# Fitting a nanobody to a HEAT repeat protein

The surface in question lies near the N-terminus of a HEAT repeat domain-containing protein from an unclassified Streptomyces. It is mostly helical, ends in a short loop, and mixes leucine, alanine and other nonpolar residues with several acidic ones.

Target, possibly one domain of the protein: MRDGDLLPEITRALLSLAEAPDADVRGEAAAALAGSPDRTPAVADALAVLLGEDNQLVRLEAAYGLALRDDPRTAEAIERVGPLGDGFEHDPRVDGLWRWRWRNGNSPGE

Starting nanobody: QVQLVETGGGLVQPGGSLRLSCTASGFNFGNYLTTWYRQAPGKQRELVAVILRKVGPANYTDSVRGRFTISRDNTKNMVYLQMNSLKPEDTAVYYCNVQNSGSWGQGTQVTVSS

Predicted starting complex, target first:
Amino acid sequence: MRDGDLLPEITRALLSLAEAPDADVRGEAAAALAGSPDRTPAVADALAVLLGEDNQLVRLEAAYGLALRDDPRTAEAIERVGPLGDGFEHDPRVDGLWRWRWRNGNSPGE
Amino acid sequence: QVQLVETGGGLVQPGGSLRLSCTASGFNFGNYLTTWYRQAPGKQRELVAVILRKVGPANYTDSVRGRFTISRDNTKNMVYLQMNSLKPEDTAVYYCNVQNSGSWGQGTQVTVSS
Repeated sequence: MRDGDLLPEITRALLSLAEAPDADVRGEAAAALAGSPDRTPAVADALAVLLGEDNQLVRLEAAYGLALRDDPRTAEAIERVGPLGDGFEHDPRVDGLWRWRWRNGNSPGE
Repeated sequence: QVQLVETGGGLVQPGGSLRLSCTASGFNFGNYLTTWYRQAPGKQRELVAVILRKVGPANYTDSVRGRFTISRDNTKNMVYLQMNSLKPEDTAVYYCNVQNSGSWGQGTQVTVSS
């Protein structure tokens, strides 16, 4: 079975939800878009818009989704997440962002 | 491995209703987006409905909007598709899927007789 042809339809549905008036809906759409196998620019652009959300965890989802795509906005996205408090020491999204930052050579020699 | 089982299909007259059920083993629906798809004879599989993990009904393809309702019961690890006002064009095998599962069930046949 070929499920690659279904991805554009599901992406369109998720992009619509990412623009919903309800912030909780937008946040859940951010999580779904970040985890999507869709690597097209439309998803990355939507994640970048979601970096503007008031909820820090939604910004974290968006930044993580950009990092998974190796998107050039990822460095800015990490800054847009802002300082995380206690409890994120083992968060796989945080680990993913720091691994991205390490691979891209920005940490040690700023 | 994720196993998805669709049930509730059958033969129904135009205008009738059916309720499809999707169960999963080896996977929790509550952490992932869940979708219903369908494939009619001679056609490509198409999206029917999508539901987000924490909120109510999400989105539908235009051809079923207002007639179908996707819902979820995370305590039973089940997702449902309520299909009302069925049309012959809804005749298809219906499949549920979860984002990132990579697995498909056998589907459940819905036949709307003309």

Every structure and every verdict on binding here is computed, not measured. Numbering runs sequentially along each chain, without an antibody scheme. Each variant mutates the parent, the best nanobody so far.

## V55T

The starting nanobody has no reliable docking position, so Val55 in CDR2 has no known partners. What does a similarly shaped threonine do?

Result: It is predicted to be harmless. The variant also fails to dock convincingly, and the parent stays.

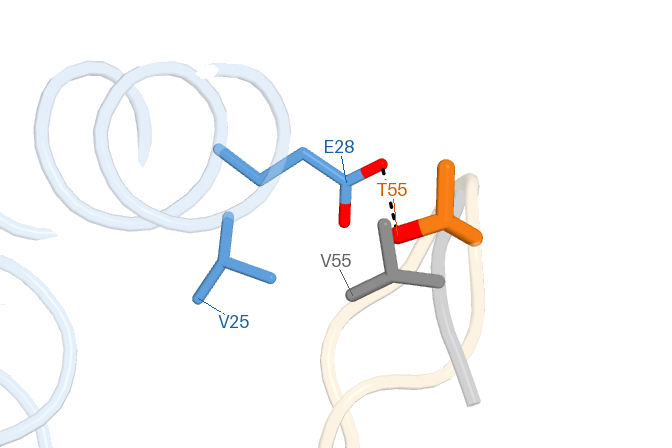
V55T near target Val25 and Glu28, with the old side chain gray, the new one orange and target residues blue. In every panel, a dashed line is a polar contact in that particular model; a bond that most other predictions lack is treated as absent in the text.

## K54N

Neighboring Lys54 likewise has no assignable contacts. Does swapping its positive charge for a short amide matter?

Result: Predicted affinity is about the same. Placement remains uncertain, and Lys54 is retained.

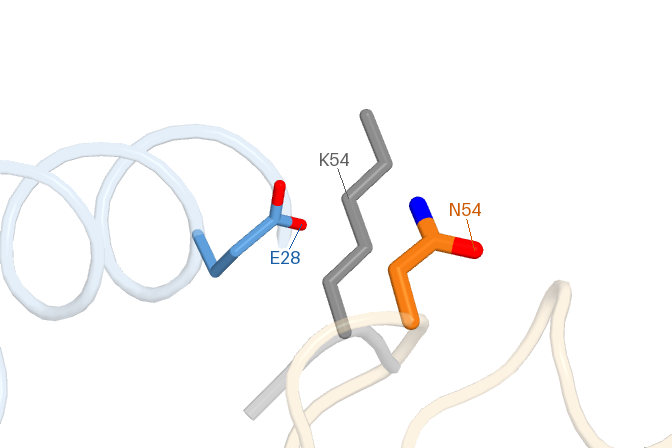
K54N beside target Glu28.

## L52P

Leu52, also without defined partners, becomes proline. How does CDR2 respond to a stiffer backbone?

Result: The mutation is expected to hurt and is dropped. With neither design securely placed, contacts cannot say why.

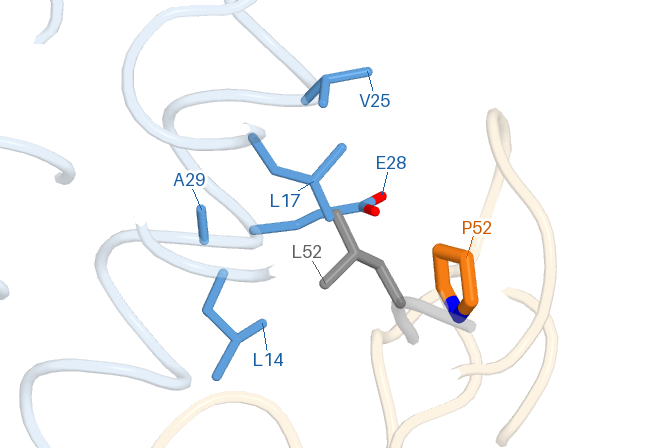
L52P with target Leu14, Leu17, Val25, Glu28 and Ala29.

## K54Q/P57A

In the still unplaced CDR2, Lys54 becomes glutamine and Pro57 becomes alanine. What do they do together?

Result: The variant is predicted to bind much more tightly and becomes the parent. A defined interface appears, with a backbone hydrogen bond from Gln54 to target Glu28, and Ala57 against target Val25. Removing proline may free the loop to fit, but neither mutation is tested alone.

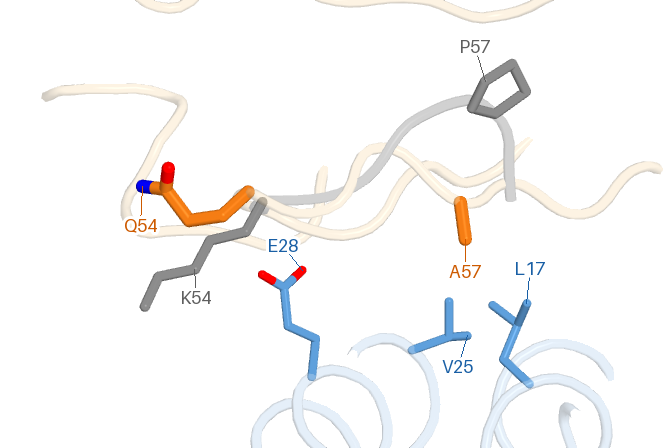
K54Q/P57A with target Leu17, Val25 and Glu28.

## G102D

Gly102 in CDR3 makes no lasting contact with the target. What happens with aspartate there?

Result: Predicted affinity is higher, and Asp102 is carried forward. It only grazes target Met1, while binder Trp104 loses contact with target Asp3. These contacts do not explain the gain.

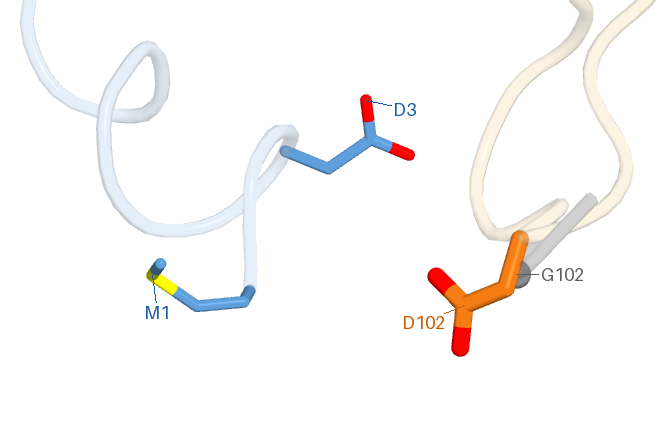
G102D near target Met1 and Asp3.

## Q99L

Gln99 in CDR3 hydrogen-bonds to the backbone of target Ala32. Can nonpolar leucine take its place?

Result: This is predicted to be harmful, so Gln99 stays. Leucine merely brushes Ala32, and binder Asn100 loses its hydrogen bond to the backbone of target Gly35. The polar side chain probably helps position CDR3.

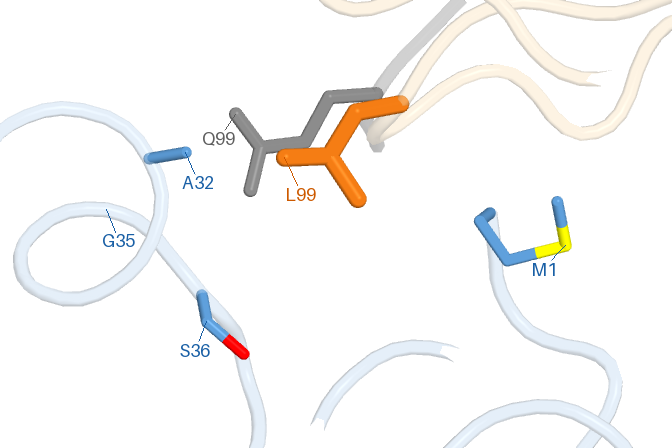
Q99L with target Met1, Ala32, Gly35 and Ser36.

## G56A

Gly56 in CDR2 has no consistent target partner. Does an added methyl group matter?

Result: The variant is predicted to bind more weakly and is set aside. Alanine finds no partner either, but binder residues 53 to 55 lose their backbone hydrogen bonds to target Glu28, despite a new Arg53 salt bridge to it. Binder Glu46 also approaches the like-charged target Glu9. Glycine probably permits the turn that holds Glu28.

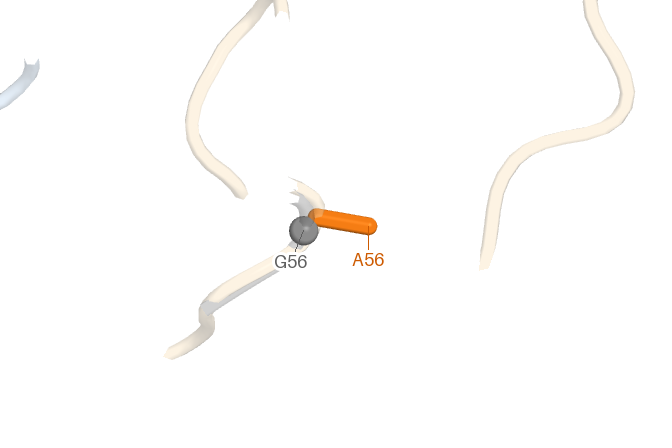
G56A, with no target residue near enough to draw.

## A57F

Binder Ala57 rests against target Val25. What does a phenylalanine ring do here?

Result: Predicted affinity is far lower, and Ala57 stays. The nanobody no longer docks reliably, suggesting too little room for the ring.

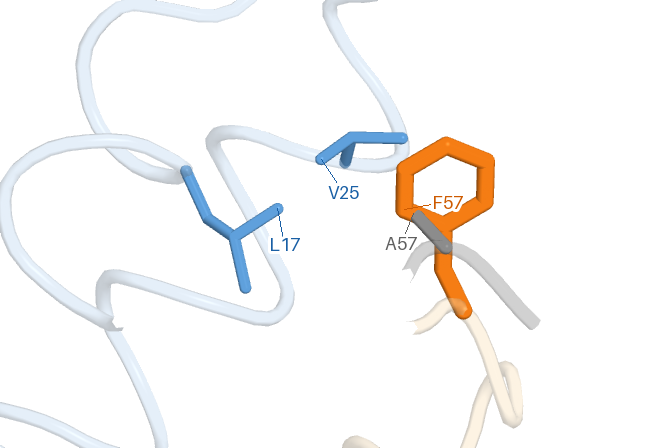
A57F beside target Leu17 and Val25.

## A58I

Binder Ala58 only skims target Leu17. How does the larger, branched isoleucine compare?

Result: It is expected to hurt badly and is rejected. Ile58 still only skims Leu17. Binder Leu47 and Leu52 lose target Ile10 and Val25 respectively, and Arg53 trades its backbone bond to Glu28 for a salt bridge. Binder Arg45 and Trp104 gain target Leu6, so the bulk may shift the whole nanobody.

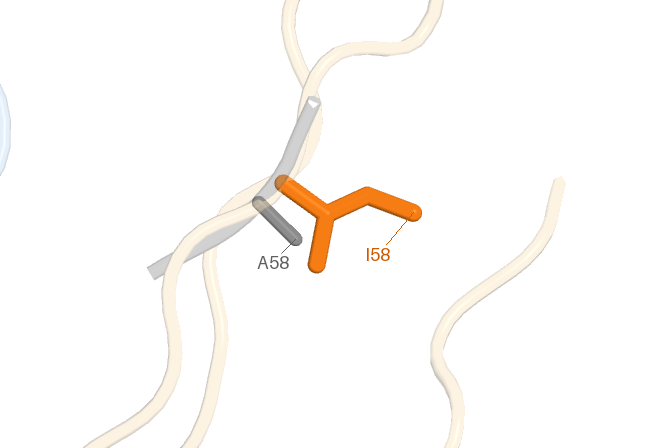
A58I, with no target residue in drawing range.

## L52Y

Binder Leu52 now nestles among target Leu17, Val25 and Glu28. Does tyrosine suit this spot?

Result: The variant is predicted to bind far more weakly, so Leu52 remains. No dependable placement survives, probably because the rigid ring cannot fit leucine's space.

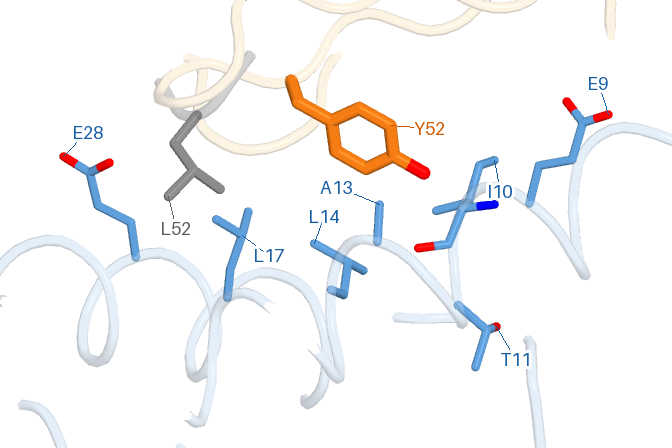
L52Y with nearby target residues including Leu14, Leu17 and Glu28.

## L52R

The same leucine, touching target Leu17, Val25 and Glu28, becomes arginine. What does a positive charge bring?

Result: It is predicted to be very harmful and is discarded. Docking again becomes uncertain. Although Glu28 is acidic, a long charged side chain probably fits poorly between the nonpolar Leu17 and Val25.

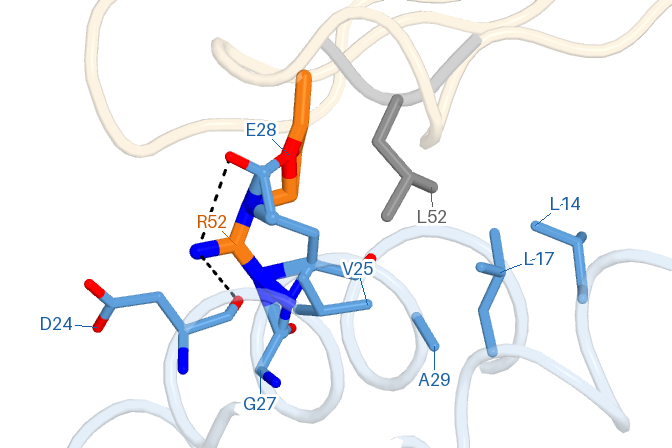
L52R with nearby target residues including Leu17, Asp24, Val25 and Glu28.

## A58L

Binder Ala58, at the edge of target Leu17, becomes leucine. Does branching farther from the backbone make a difference?

Result: Predicted affinity falls steeply, and the parent stands. This variant has no trustworthy placement. As with isoleucine, size is the likely problem.

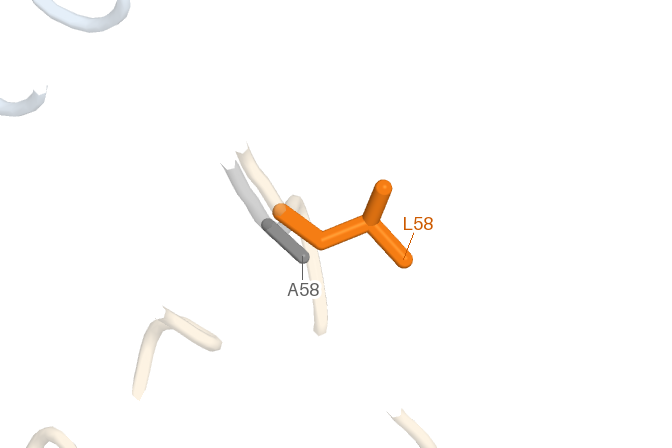
A58L, with no target residue close enough to show.

## R53D/G56D

Binder Arg53 makes a backbone hydrogen bond to target Glu28, while Gly56 has no steady partner. What follows if both become aspartate?

Result: The pair is expected to hurt greatly and is not kept. Asp53 sits near the like-charged Glu28, and Asp56 finds no partner. Binder Leu52 loses target Val25, and Asn100 its bond to target Gly35. Repulsion and the loss of glycine could both contribute.

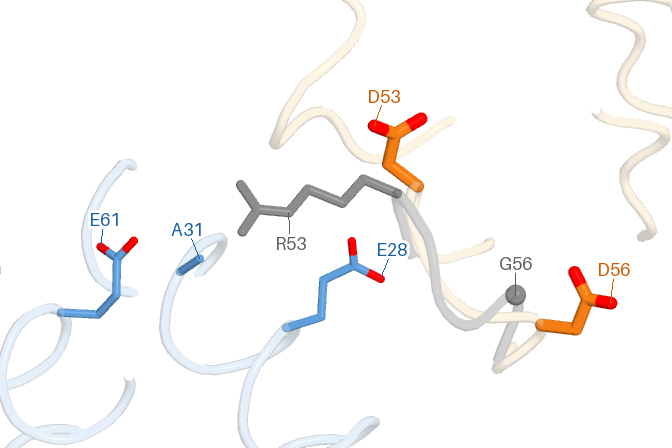
R53D/G56D with target Glu28, Ala31 and Glu61.

## L33F/Q99Y

Leu33 in CDR1 touches target Leu14, and binder Gln99 bonds to the backbone of target Ala32. How do phenylalanine and tyrosine fare in their places?

Result: The variant is predicted to bind much more weakly and is dropped. Phe33 moves to Ala32, while Tyr99 lies against target Ile10, Leu14 and Ser36, hydrogen-bonding to the serine. Binder Arg45 gains target Met1, and Asn100 gains Pro37 but loses its Gly35 bond. The new contacts apparently cannot replace the old, though blame cannot be assigned to one mutation.

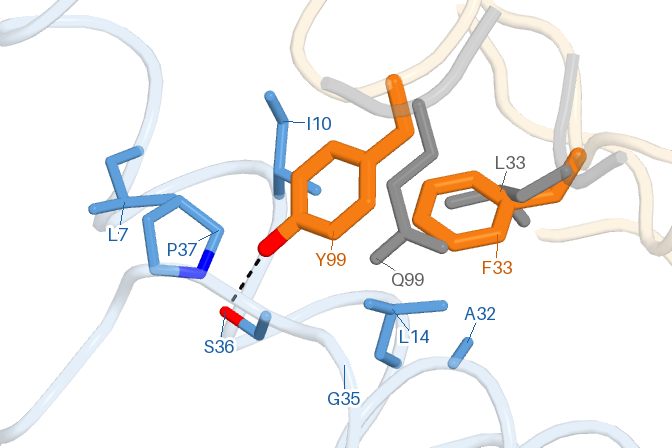
L33F/Q99Y with target residues including Ile10, Leu14, Ala32 and Ser36.

## T34M

Thr34 in CDR1 has no stable target contact. Does methionine change anything?

Result: It is predicted to be helpful and joins the parent. Met34 has no partner either, but binder Arg53 now leans on target Glu28, and binder Glu46 nears the like-charged target Glu9. The benefit is probably indirect, perhaps through packing within the nanobody.

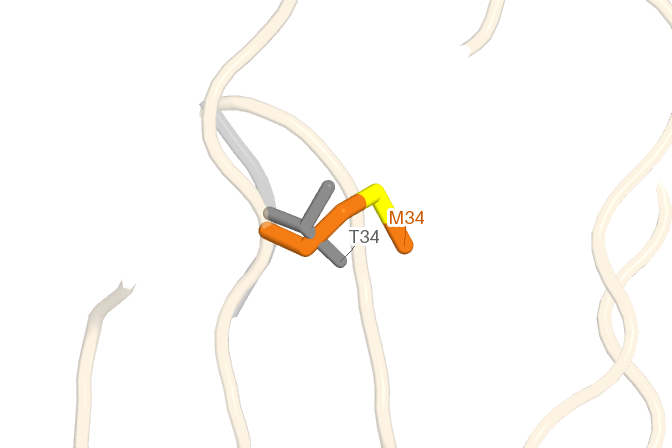
T34M, with no target residue near enough to appear.

## V55L

Binder Val55 touches target Val25 and Glu28 and makes a backbone hydrogen bond to the latter. What does the longer leucine do?

Result: Predicted affinity is lower, so Val55 stays. Leucine keeps those contacts and reaches target Asp24, but binder Leu52 loses Val25. The extra length may displace this neighbor.

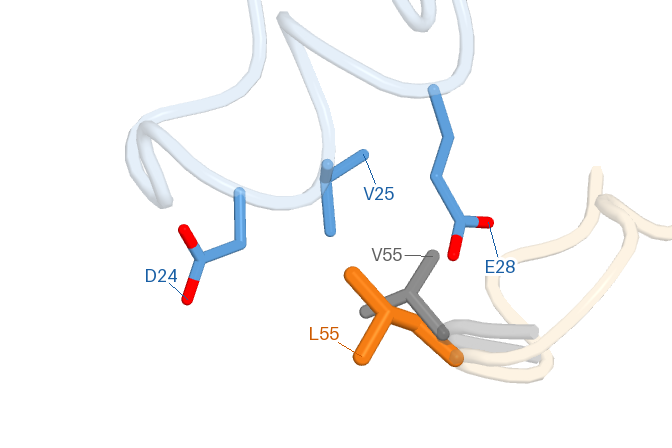
V55L with target Asp24, Val25 and Glu28.

## L52V

Binder Leu52 spans target Leu17, Val25 and Glu28. Can a smaller nonpolar residue serve?

Result: Valine is predicted to be strongly harmful and is rejected. It touches only Glu28. Binder Arg53 and Val55 lose their backbone bonds to that glutamate, although Arg53 gains a salt bridge and binder Glu46 leaves target Glu9. All the substitutions here suggest that leucine's particular shape matters.

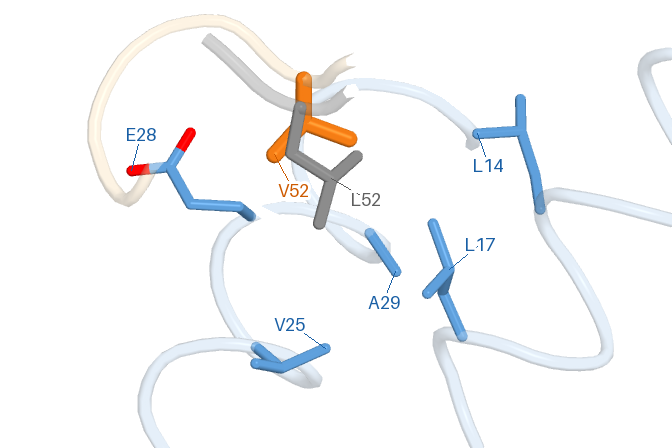
L52V with target Leu14, Leu17, Val25, Glu28 and Ala29.

## N100Y

In the current parent, Asn100 in CDR3 has no persistent target contact. How does tyrosine behave here?

Result: The variant is predicted to bind more tightly and becomes the parent. Tyr100 lies against target Leu7, Ile10, Ser36 and Pro37 and hydrogen-bonds to the backbone of Ala32. Covering this largely nonpolar patch probably outweighs binder Leu47 losing Ile10.

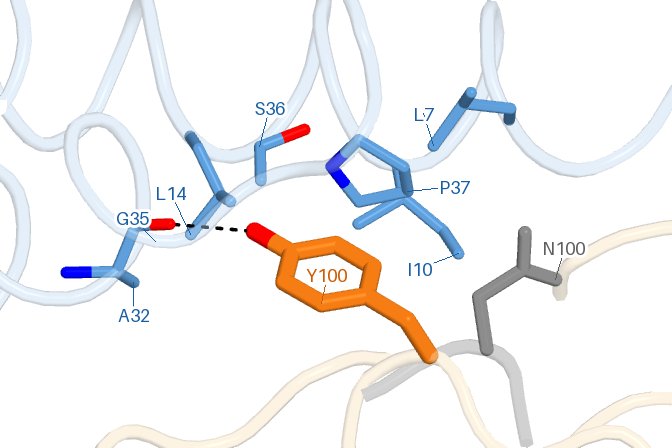
N100Y with target residues including Leu7, Ile10, Ala32, Ser36 and Pro37.

## A58N/D102G

Binder Ala58 grazes target Leu17, and binder Asp102 grazes target Asp3. What happens with asparagine at 58 and glycine back at 102?

Result: The pair is expected to hurt, and the parent is kept. Asn58 still just brushes Leu17, Gly102 brushes target Arg2, and binder Tyr100 gains target Gly35. These contacts explain little, though enlarging 58 and undoing G102D could each contribute.

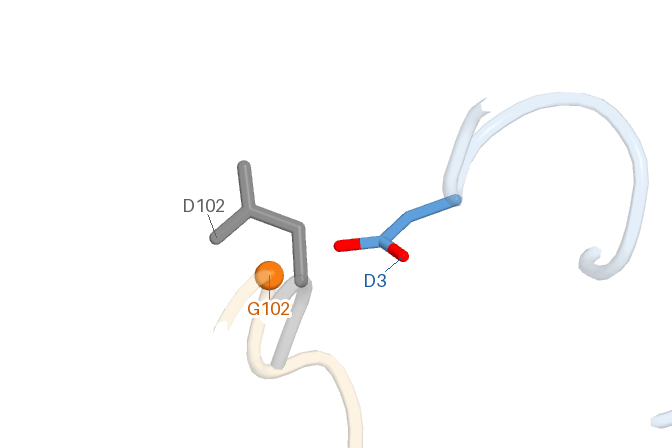
A58N/D102G, with target Asp3 shown.

## T34M/K54Q/P57A/N100Y/G102D

The best design carries these five mutations. It docks with confidence and is predicted to bind far more tightly than the starting nanobody.

Final sequence: QVQLVETGGGLVQPGGSLRLSCTASGFNFGNYLMTWYRQAPGKQRELVAVILRQVGAANYTDSVRGRFTISRDNTKNMVYLQMNSLKPEDTAVYYCNVQYSDSWGQGTQVTVSS

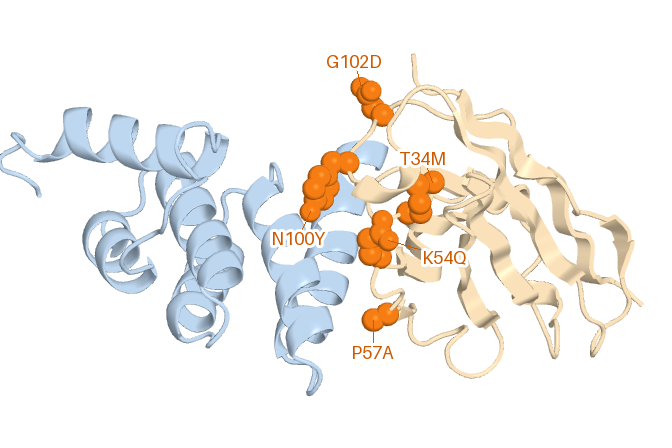
The final complex, with the target pale blue, the binder pale orange and mutated side chains as orange spheres.

## What this target wants

The predictions favor a compact CDR2 that holds target Glu28 through backbone hydrogen bonds from binder Arg53, Gln54 and Val55. Around it, they favor leucine at 52 against target Leu17 and Val25, glycine at 56, and small alanines at 57 and 58.

In CDR3, they favor polar Gln99 and an aromatic Tyr100 covering target Leu7, Ile10, Ser36 and Pro37. Binder Met34 and Asp102 are preferred without a clear direct contact.

Other contacts complete the modelled interface, though no variant isolates their value. Binder Leu33 meets target Leu14, and binder Asn59 meets Ala13 and Leu17. The framework's Tyr37, Gln44, Arg45, Leu47 and Trp104 cover target Arg2, Leu6, Glu9 and Ile10.

The predictions argue against replacing binder Leu52, enlarging positions 55 to 58 or giving up Gln99, and probably against placing an acid beside target Glu28. A salt bridge to Glu28 does not appear to make up for lost backbone hydrogen bonds.